The target was a Mur ligase C-terminal domain-containing protein from Chloroflexota: MKFIINTKKKDNLDWNLVGDNISKAFMTGRCEVIKYGKHFWIADGAQNNKSSKALIRTIKELRFDINKIIWIYGGSDGHSSFETIRAIKKYSPKIILTKSRLPKAKSPSSIVKELKNLNLDIIELTSNTSEAFKLAKSLVNTKDCIVAFGSLYIAAEFVELLKNIKPEKYTYE

The starting design was a 78-residue helical minibinder: SIRERMEEYKRRLEAYSGDKLKQTAIDLVNFVKDLAKAAGNKELEEQAEELLKQLGKMSDKDIKADFRARYRLMGMSN

Co-folded model of the target and the binder:
Amino acid sequence: MKFIINTKKKDNLDWNLVGDNISKAFMTGRCEVIKYGKHFWIADGAQNNKSSKALIRTIKELRFDINKIIWIYGGSDGHSSFETIRAIKKYSPKIILTKSRLPKAKSPSSIVKELKNLNLDIIELTSNTSEAFKLAKSLVNTKDCIVAFGSLYIAAEFVELLKNIKPEKYTYE
Amino acid sequence: SIRERMEEYKRRLEAYSGDKLKQTAIDLVNFVKDLAKAAGNKELEEQAEELLKQLGKMSDKDIKADFRARYRLMGMSN
């Protein structure tokens, strides 16, 4: 008597898991926690209220003290900075505002104007993510982690900085 | 494999412009939507459908910038 051994179950599970992981990573811009020096950093593409709440849940599930976070935020035209930031307001966040290198990035001063009614502790306005990176490193002595969010471009630039990767260049035309 | 297809899309996105670039971006987002559908993730399917709608309004520069950011975040950048 011959048994047909079904060895394909593992392959089907791997395909679904790999596909799920790749589709989530591509669509959501969620980044893993990256250790840099003595501290952990999270780079996340959150750019609305819902995705900010999801980011908060992840921070809590990872057991970071949300009250000991330095937040770095930069936004893009077409997305509400107010809706994104108000999700974290109840944690009395210390916020550095920054700007990605892409043309649709909001200026930090326009973000301040958009957020004025939230009475936030905005530590500093920076002109680029490199400045925000250096400032956050200098301030993080007693903090649990640093979180960079607000757009896919902000998150991607912080991955470049944290992993010392050459910034992406575009070839136009 | 899935990873090999994603790498091929990345190469095409870097090389192409105009109609070829836009069609490549559409094909990539549809592939990712199909992966989400196979995984039963309706929320990701809806996000992919919204991105497909936005692609019609994006310049070559916008498409390349957006997709490079996504590849960077998933660990498939240069």

On one side of the site, a target helix presented Trp15, Gly19, Ser23, Phe26 and Met27 to the binder's hydrophobic side chains. On the other, binder helix 4 lay across target Leu152, Ala155 and Ala156, beside the acidic Glu160 and Glu168. All structures and binding changes here were computed from predicted interfaces, not measured.

Applying A36I and L73V to the binder raised predicted binding. In helix 2, Ile36 packed against target Ser23, which alanine had only grazed. In helix 4, Val73 gave up leucine's contact with target Leu152 and gained Arg30 and Cys31, suggesting that a compact side chain suited this recess. Either mutation could have been responsible, and the pair became the working design.

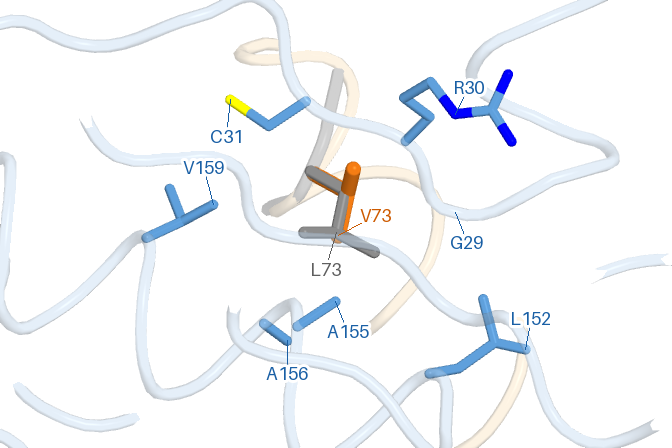
L73V near target Gly29, Arg30, Cys31 and Leu152, with the old side chain gray, the new one orange and target residues blue. Throughout, dashed lines are the polar contacts of just the one model drawn; only those that persist from model to model count as bonds in the text.

Modelled affinity following I36V and L44Y turned out far lower. Val36 still met target Ser23, and Tyr44 reached Thr28 as well as Lys24, but binder Leu51 lost target Met27. The bulky ring may have displaced helix 3.

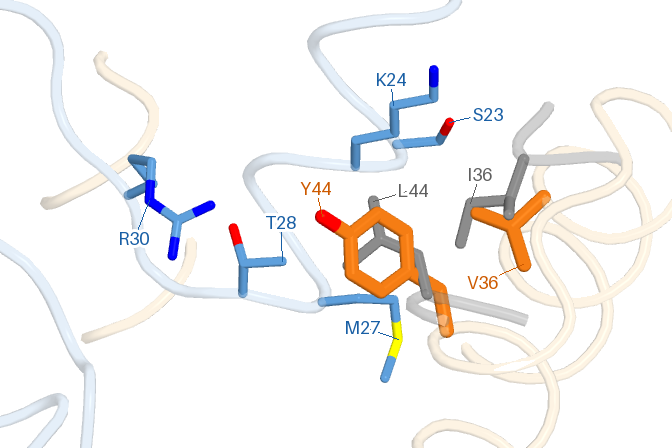
L44Y and I36V beside target Ser23, Lys24, Met27 and Thr28.

Introduced together, A65N and R70N were roughly neutral for predicted binding. Asn65 added a hydrogen bond to the backbone of target Thr171, while Asn70 kept arginine's bond to the Phe26 backbone but lost that to Met27. Gain and loss may have cancelled, and neither mutation was kept.

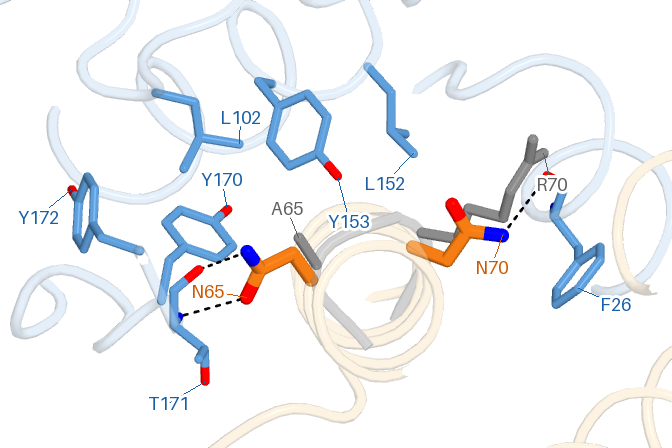
A65N and R70N among target Phe26, Leu152, Tyr153 and Thr171.

L35F and M74I left the binder's computed hold tighter. Phe35 retained target Trp15 and Gly19 while releasing Ser23, and Ile74 covered target Ala25 and Phe26 as methionine had. Binder Ile2 also gained target Gly19. An aromatic ring can lie well over the backbone that a glycine exposes, though neither mutation was tested alone. Both entered the working design.

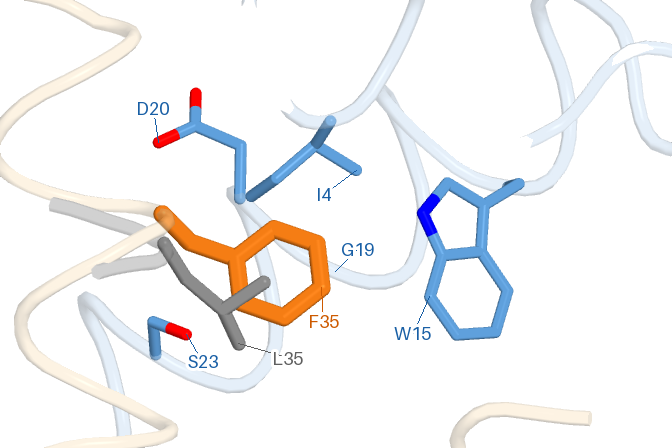
L35F beside target Trp15, Gly19 and Ser23.

Judged against the working design, the variant with D66R and R68K had a far looser predicted hold. Arg68 had formed a salt bridge with target Glu168, and Asp66 had brushed Leu152 and Tyr153. The variant could not be placed reliably, so no new contacts explained the loss.

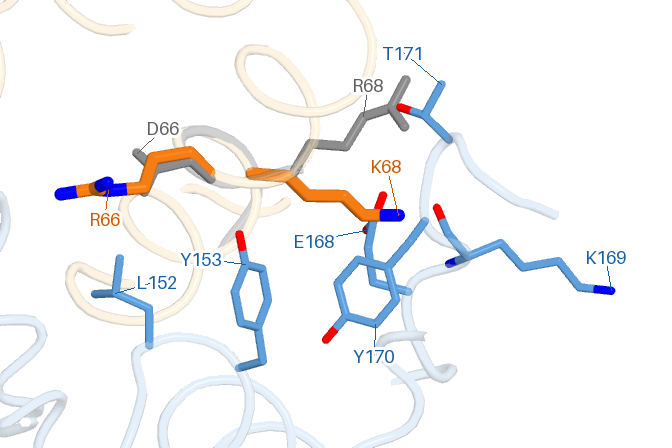
R68K and D66R laid onto the earlier design's pose, near target Leu152, Tyr153 and Glu168.

With F35L and A69G applied, predicted binding fell steeply, and no dependable complex emerged. The mutations removed the ring over target Trp15 and Gly19 and the methyl against Leu152 and Tyr153. Glycine may also have destabilized binder helix 4.

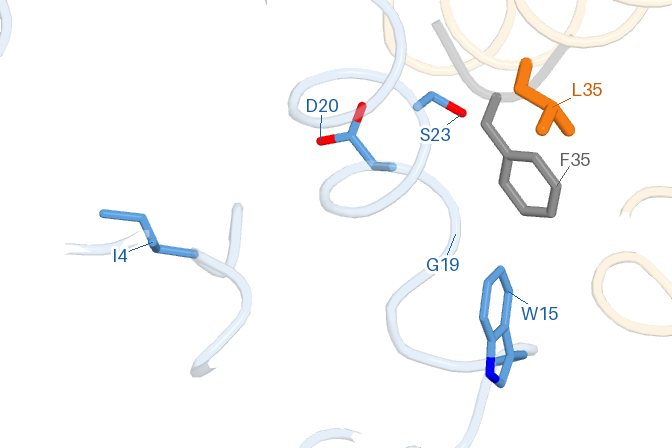
F35L near target Trp15, Gly19 and Ser23.

Computed affinity after V32S and R72K came out much lower. Ser32 hydrogen-bonded to target Ser23 but abandoned valine's packing against Phe26 and Met27. Lys72 preserved the salt bridges to target Glu160 and Glu168 but lost Ile165. Reduced hydrophobic contact therefore seemed a likelier cause than charge.

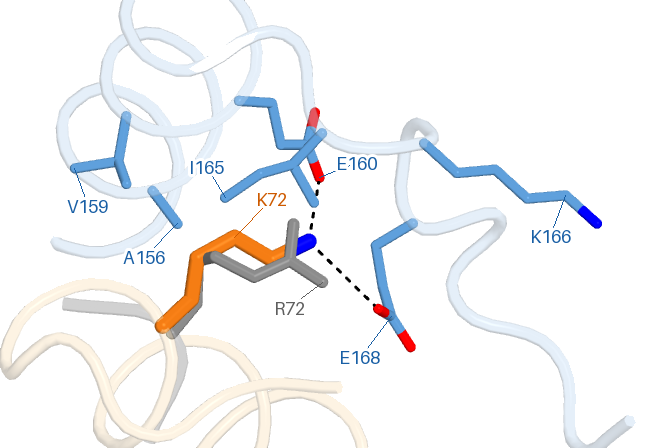
R72K beside target Glu160, Ile165 and Glu168.

I36L with L51I was a setback for modelled binding. Leu36 added target Lys24 to isoleucine's Ser23 and Met27, and Ile51 stayed on Met27. These contacts did not explain the decline.

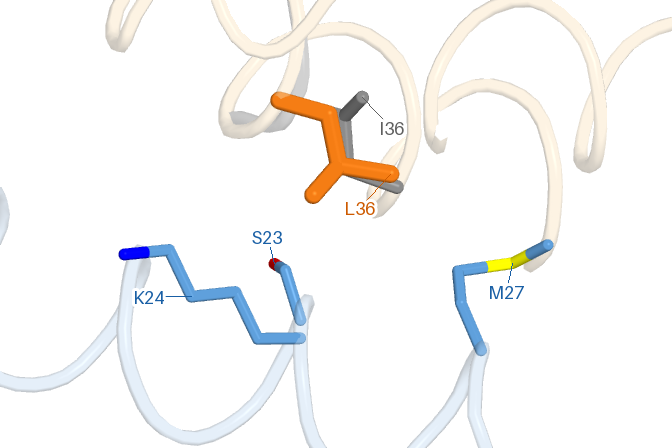
I36L against target Ser23, Lys24 and Met27.

R72L and V73I left the expected hold far looser. Uncharged Leu72 forfeited the salt bridges to target Glu160 and Glu168, a plausible cost, while Ile73 traded target Ala156 for Leu152. Binder Arg68 picked up Glu160 but came close to the like charge of target Arg101.

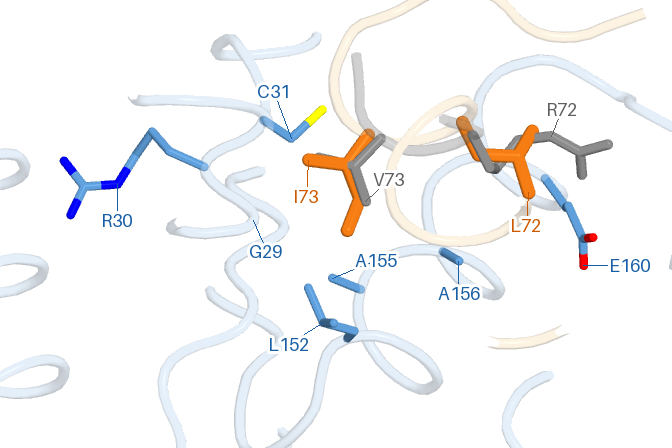
V73I and R72L among target Arg30, Cys31, Leu152 and Glu160.

Compared with the working design, the I2H and A39T variant was predicted to hold more loosely. In helix 1, His2 gained target Ile22 and a hydrogen bond to Ser23 but lost Trp15, perhaps a poor exchange. Thr39, like alanine, hardly reached target Asp20. Binder Arg68 also lost its bridge to target Glu168.

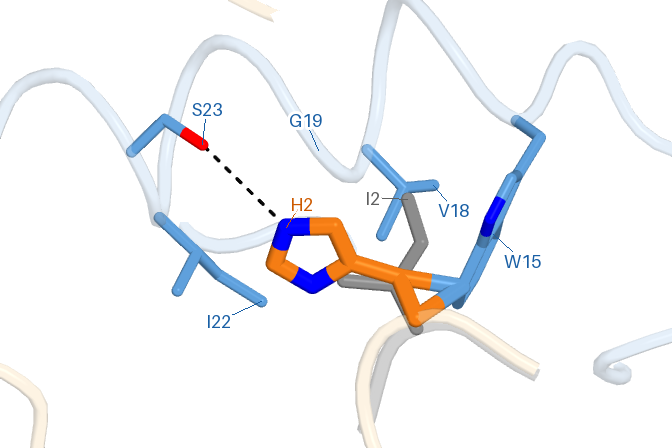
I2H near target Trp15, Gly19, Ile22 and Ser23.

When D34Y and A69I were applied, computed binding dropped sharply. Tyr34 only skimmed target Asn16, from a position with no stable contact before. Ile69 added target Ala156 and Tyr170, but binder Asp62, Arg72 and Val73 lost target Lys104, Val159 and Arg30 respectively. The extra bulk may have propped helix 4 away.

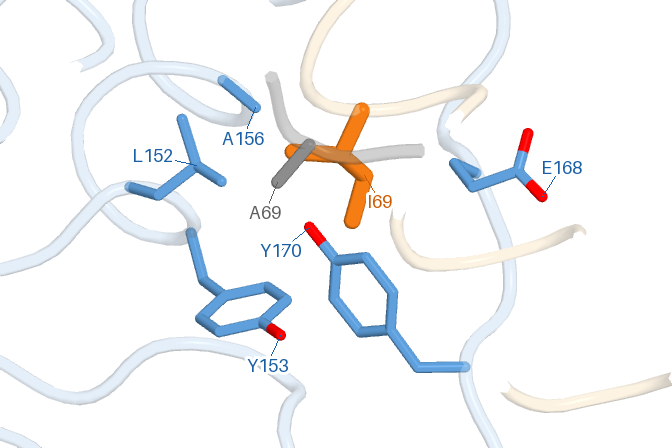
A69I among target Leu152, Tyr153, Ala156 and Tyr170.

Predicted affinity following R70Y and R72H proved far lower, with no trustworthy binding arrangement. Arg70 had hydrogen-bonded to the target backbone at Phe26 and Met27, and Arg72 had paired with target Glu160 and Glu168. The rings probably could not reproduce arginine's reach and charge.

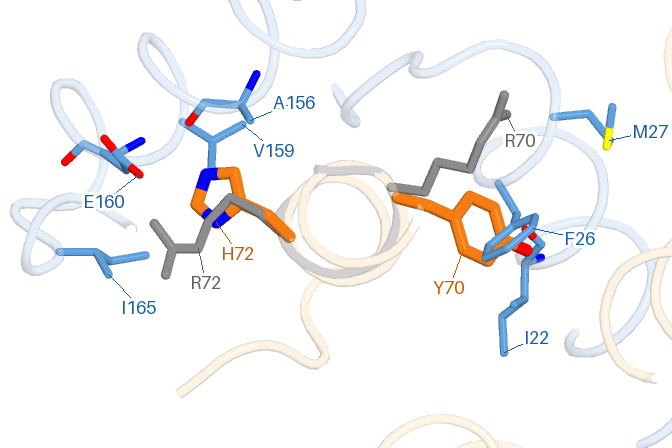
R72H and R70Y laid onto the earlier design's pose, near target Phe26, Met27 and Glu160.

A38F together with K64T was a severe setback for modelled binding. Neither original residue had touched the target consistently, and the variant's placement was uncertain, so the contacts offered no explanation.

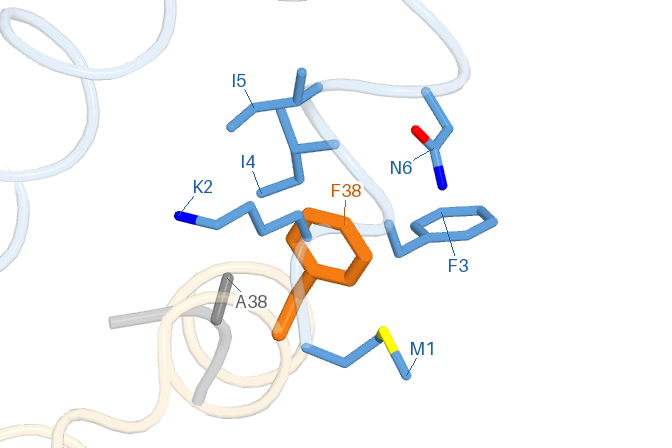
A38F laid onto the earlier design's pose, near target Met1 through Asn6.

V32F and V73A left the computed hold much looser. Ala73 only grazed target Cys31, vacating the recess that valine had filled. Phe32 added target Ile22, but binder Met6 lost that same residue. A cavity at one position and crowding at the other could both have contributed.

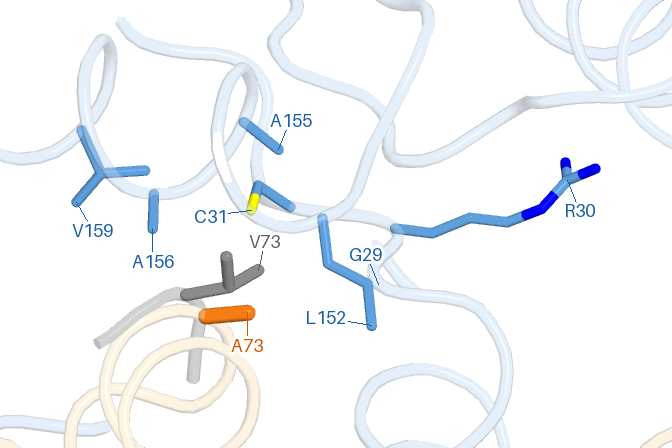
V73A among target Gly29, Arg30, Cys31, Ala155 and Ala156.

Against the working design, the variant carrying F35L and E43N had a looser predicted hold. Leu35 met target Ser23 instead of Trp15 and Gly19. In helix 3, Asn43 hydrogen-bonded to target Lys50 but lacked the charge for glutamate's salt bridge to Arg57. Either loss may have mattered.

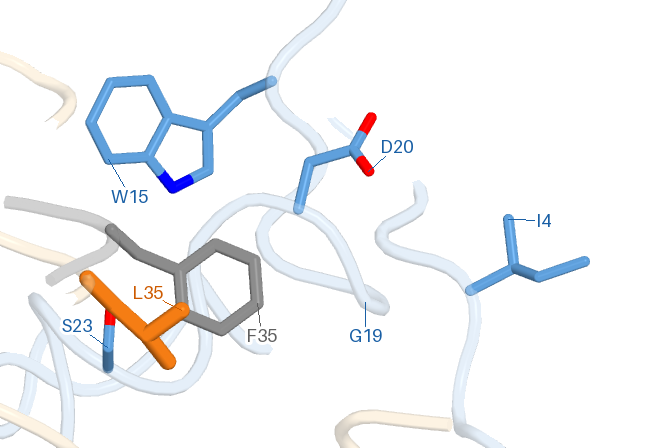
F35L with target Trp15, Gly19, Asp20 and Ser23.

Applying A38F and F67L lowered expected binding. Phe38 reached target Asn16, which alanine had not, while Leu67 nearly lost contact with target Phe26. Losing that aromatic pairing was a possible cause, but both variants containing A38F did poorly, so it could not be excluded.

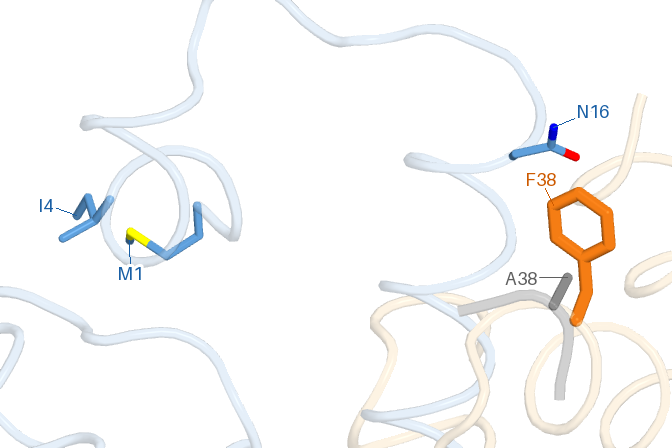
A38F beside target Met1, Ile4 and Asn16.

Modelled affinity after A48E and L51A turned out far lower. Both original side chains had rested on target Met27. Glu48 still did, while Ala51 scarcely reached it. Setting a charge against methionine while stripping its hydrophobic cover was probably unfavorable.

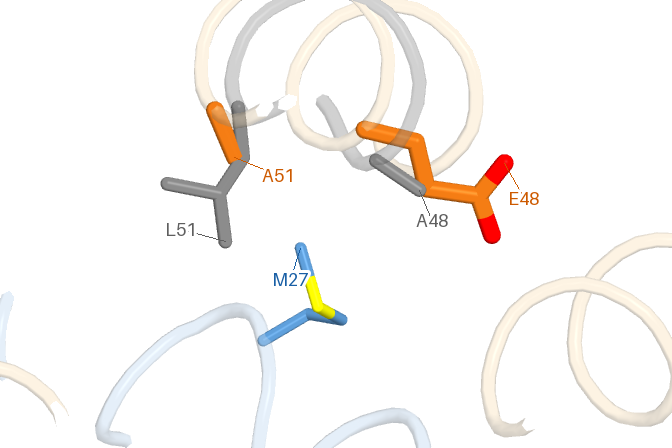
A48E and L51A around target Met27.

Introduced into the binder, E43F and R68W were a large setback for predicted binding. Phe43 stayed against target Lys50, and Trp68 spread over Ala156, Glu160, Glu168 and Thr171. The salt bridges these positions had made to target Arg57 and Glu168 disappeared, and broader packing apparently did not compensate.

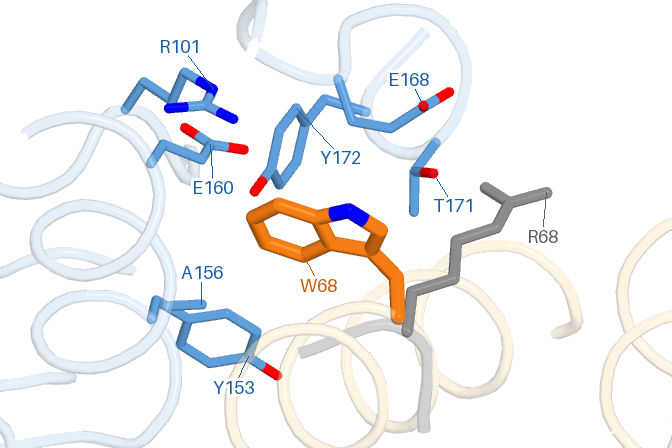
R68W among target Ala156, Glu160, Glu168 and Thr171.

The best design carried L35F, A36I, L73V and M74I, and was predicted to bind far better than the start, with a confidently modelled interface: SIRERMEEYKRRLEAYSGDKLKQTAIDLVNFVKDFIKAAGNKELEEQAEELLKQLGKMSDKDIKADFRARYRVIGMSN

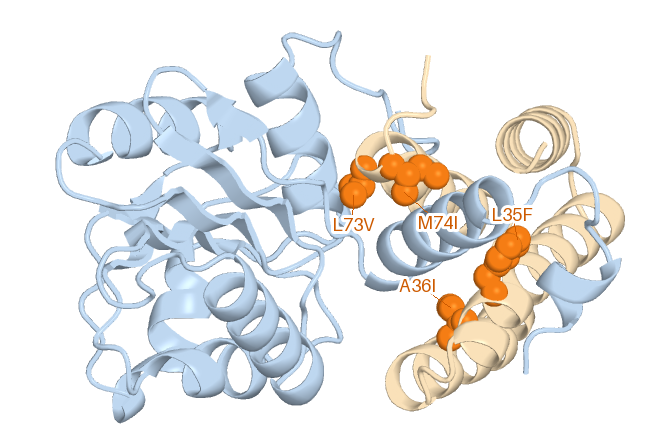
The whole final complex, with the target pale blue, the binder pale orange and side chains that differ from the start as orange spheres.

Because mutations came in pairs, preferences at single positions remained inferences. The predictions favored hydrophobic cover along the target helix from Trp15 to Met27. Binder Ile2 and aromatic Phe35 covered target Trp15 and Gly19, and branched Val32 and Ile36 covered Ser23 and Met27. Binder Phe67 and Ile74 lay against target Phe26, with nonpolar Ala48 and Leu51 against Met27.

On binder helix 4, they favored close fit over size: small Ala69 against target Leu152 and Tyr153, and compact Val73 in the recess by Cys31 and Ala155. Around these, binder Arg70 bonded to the target backbone, Arg68 and Arg72 engaged the acidic patch at target Glu160 and Glu168, and Glu43 of helix 3 paired with target Arg57. The predictions disfavored variants that traded these salt bridges for packing, put polar groups against target Phe26 and Met27, or made binder Ala69 or Val73 larger or smaller.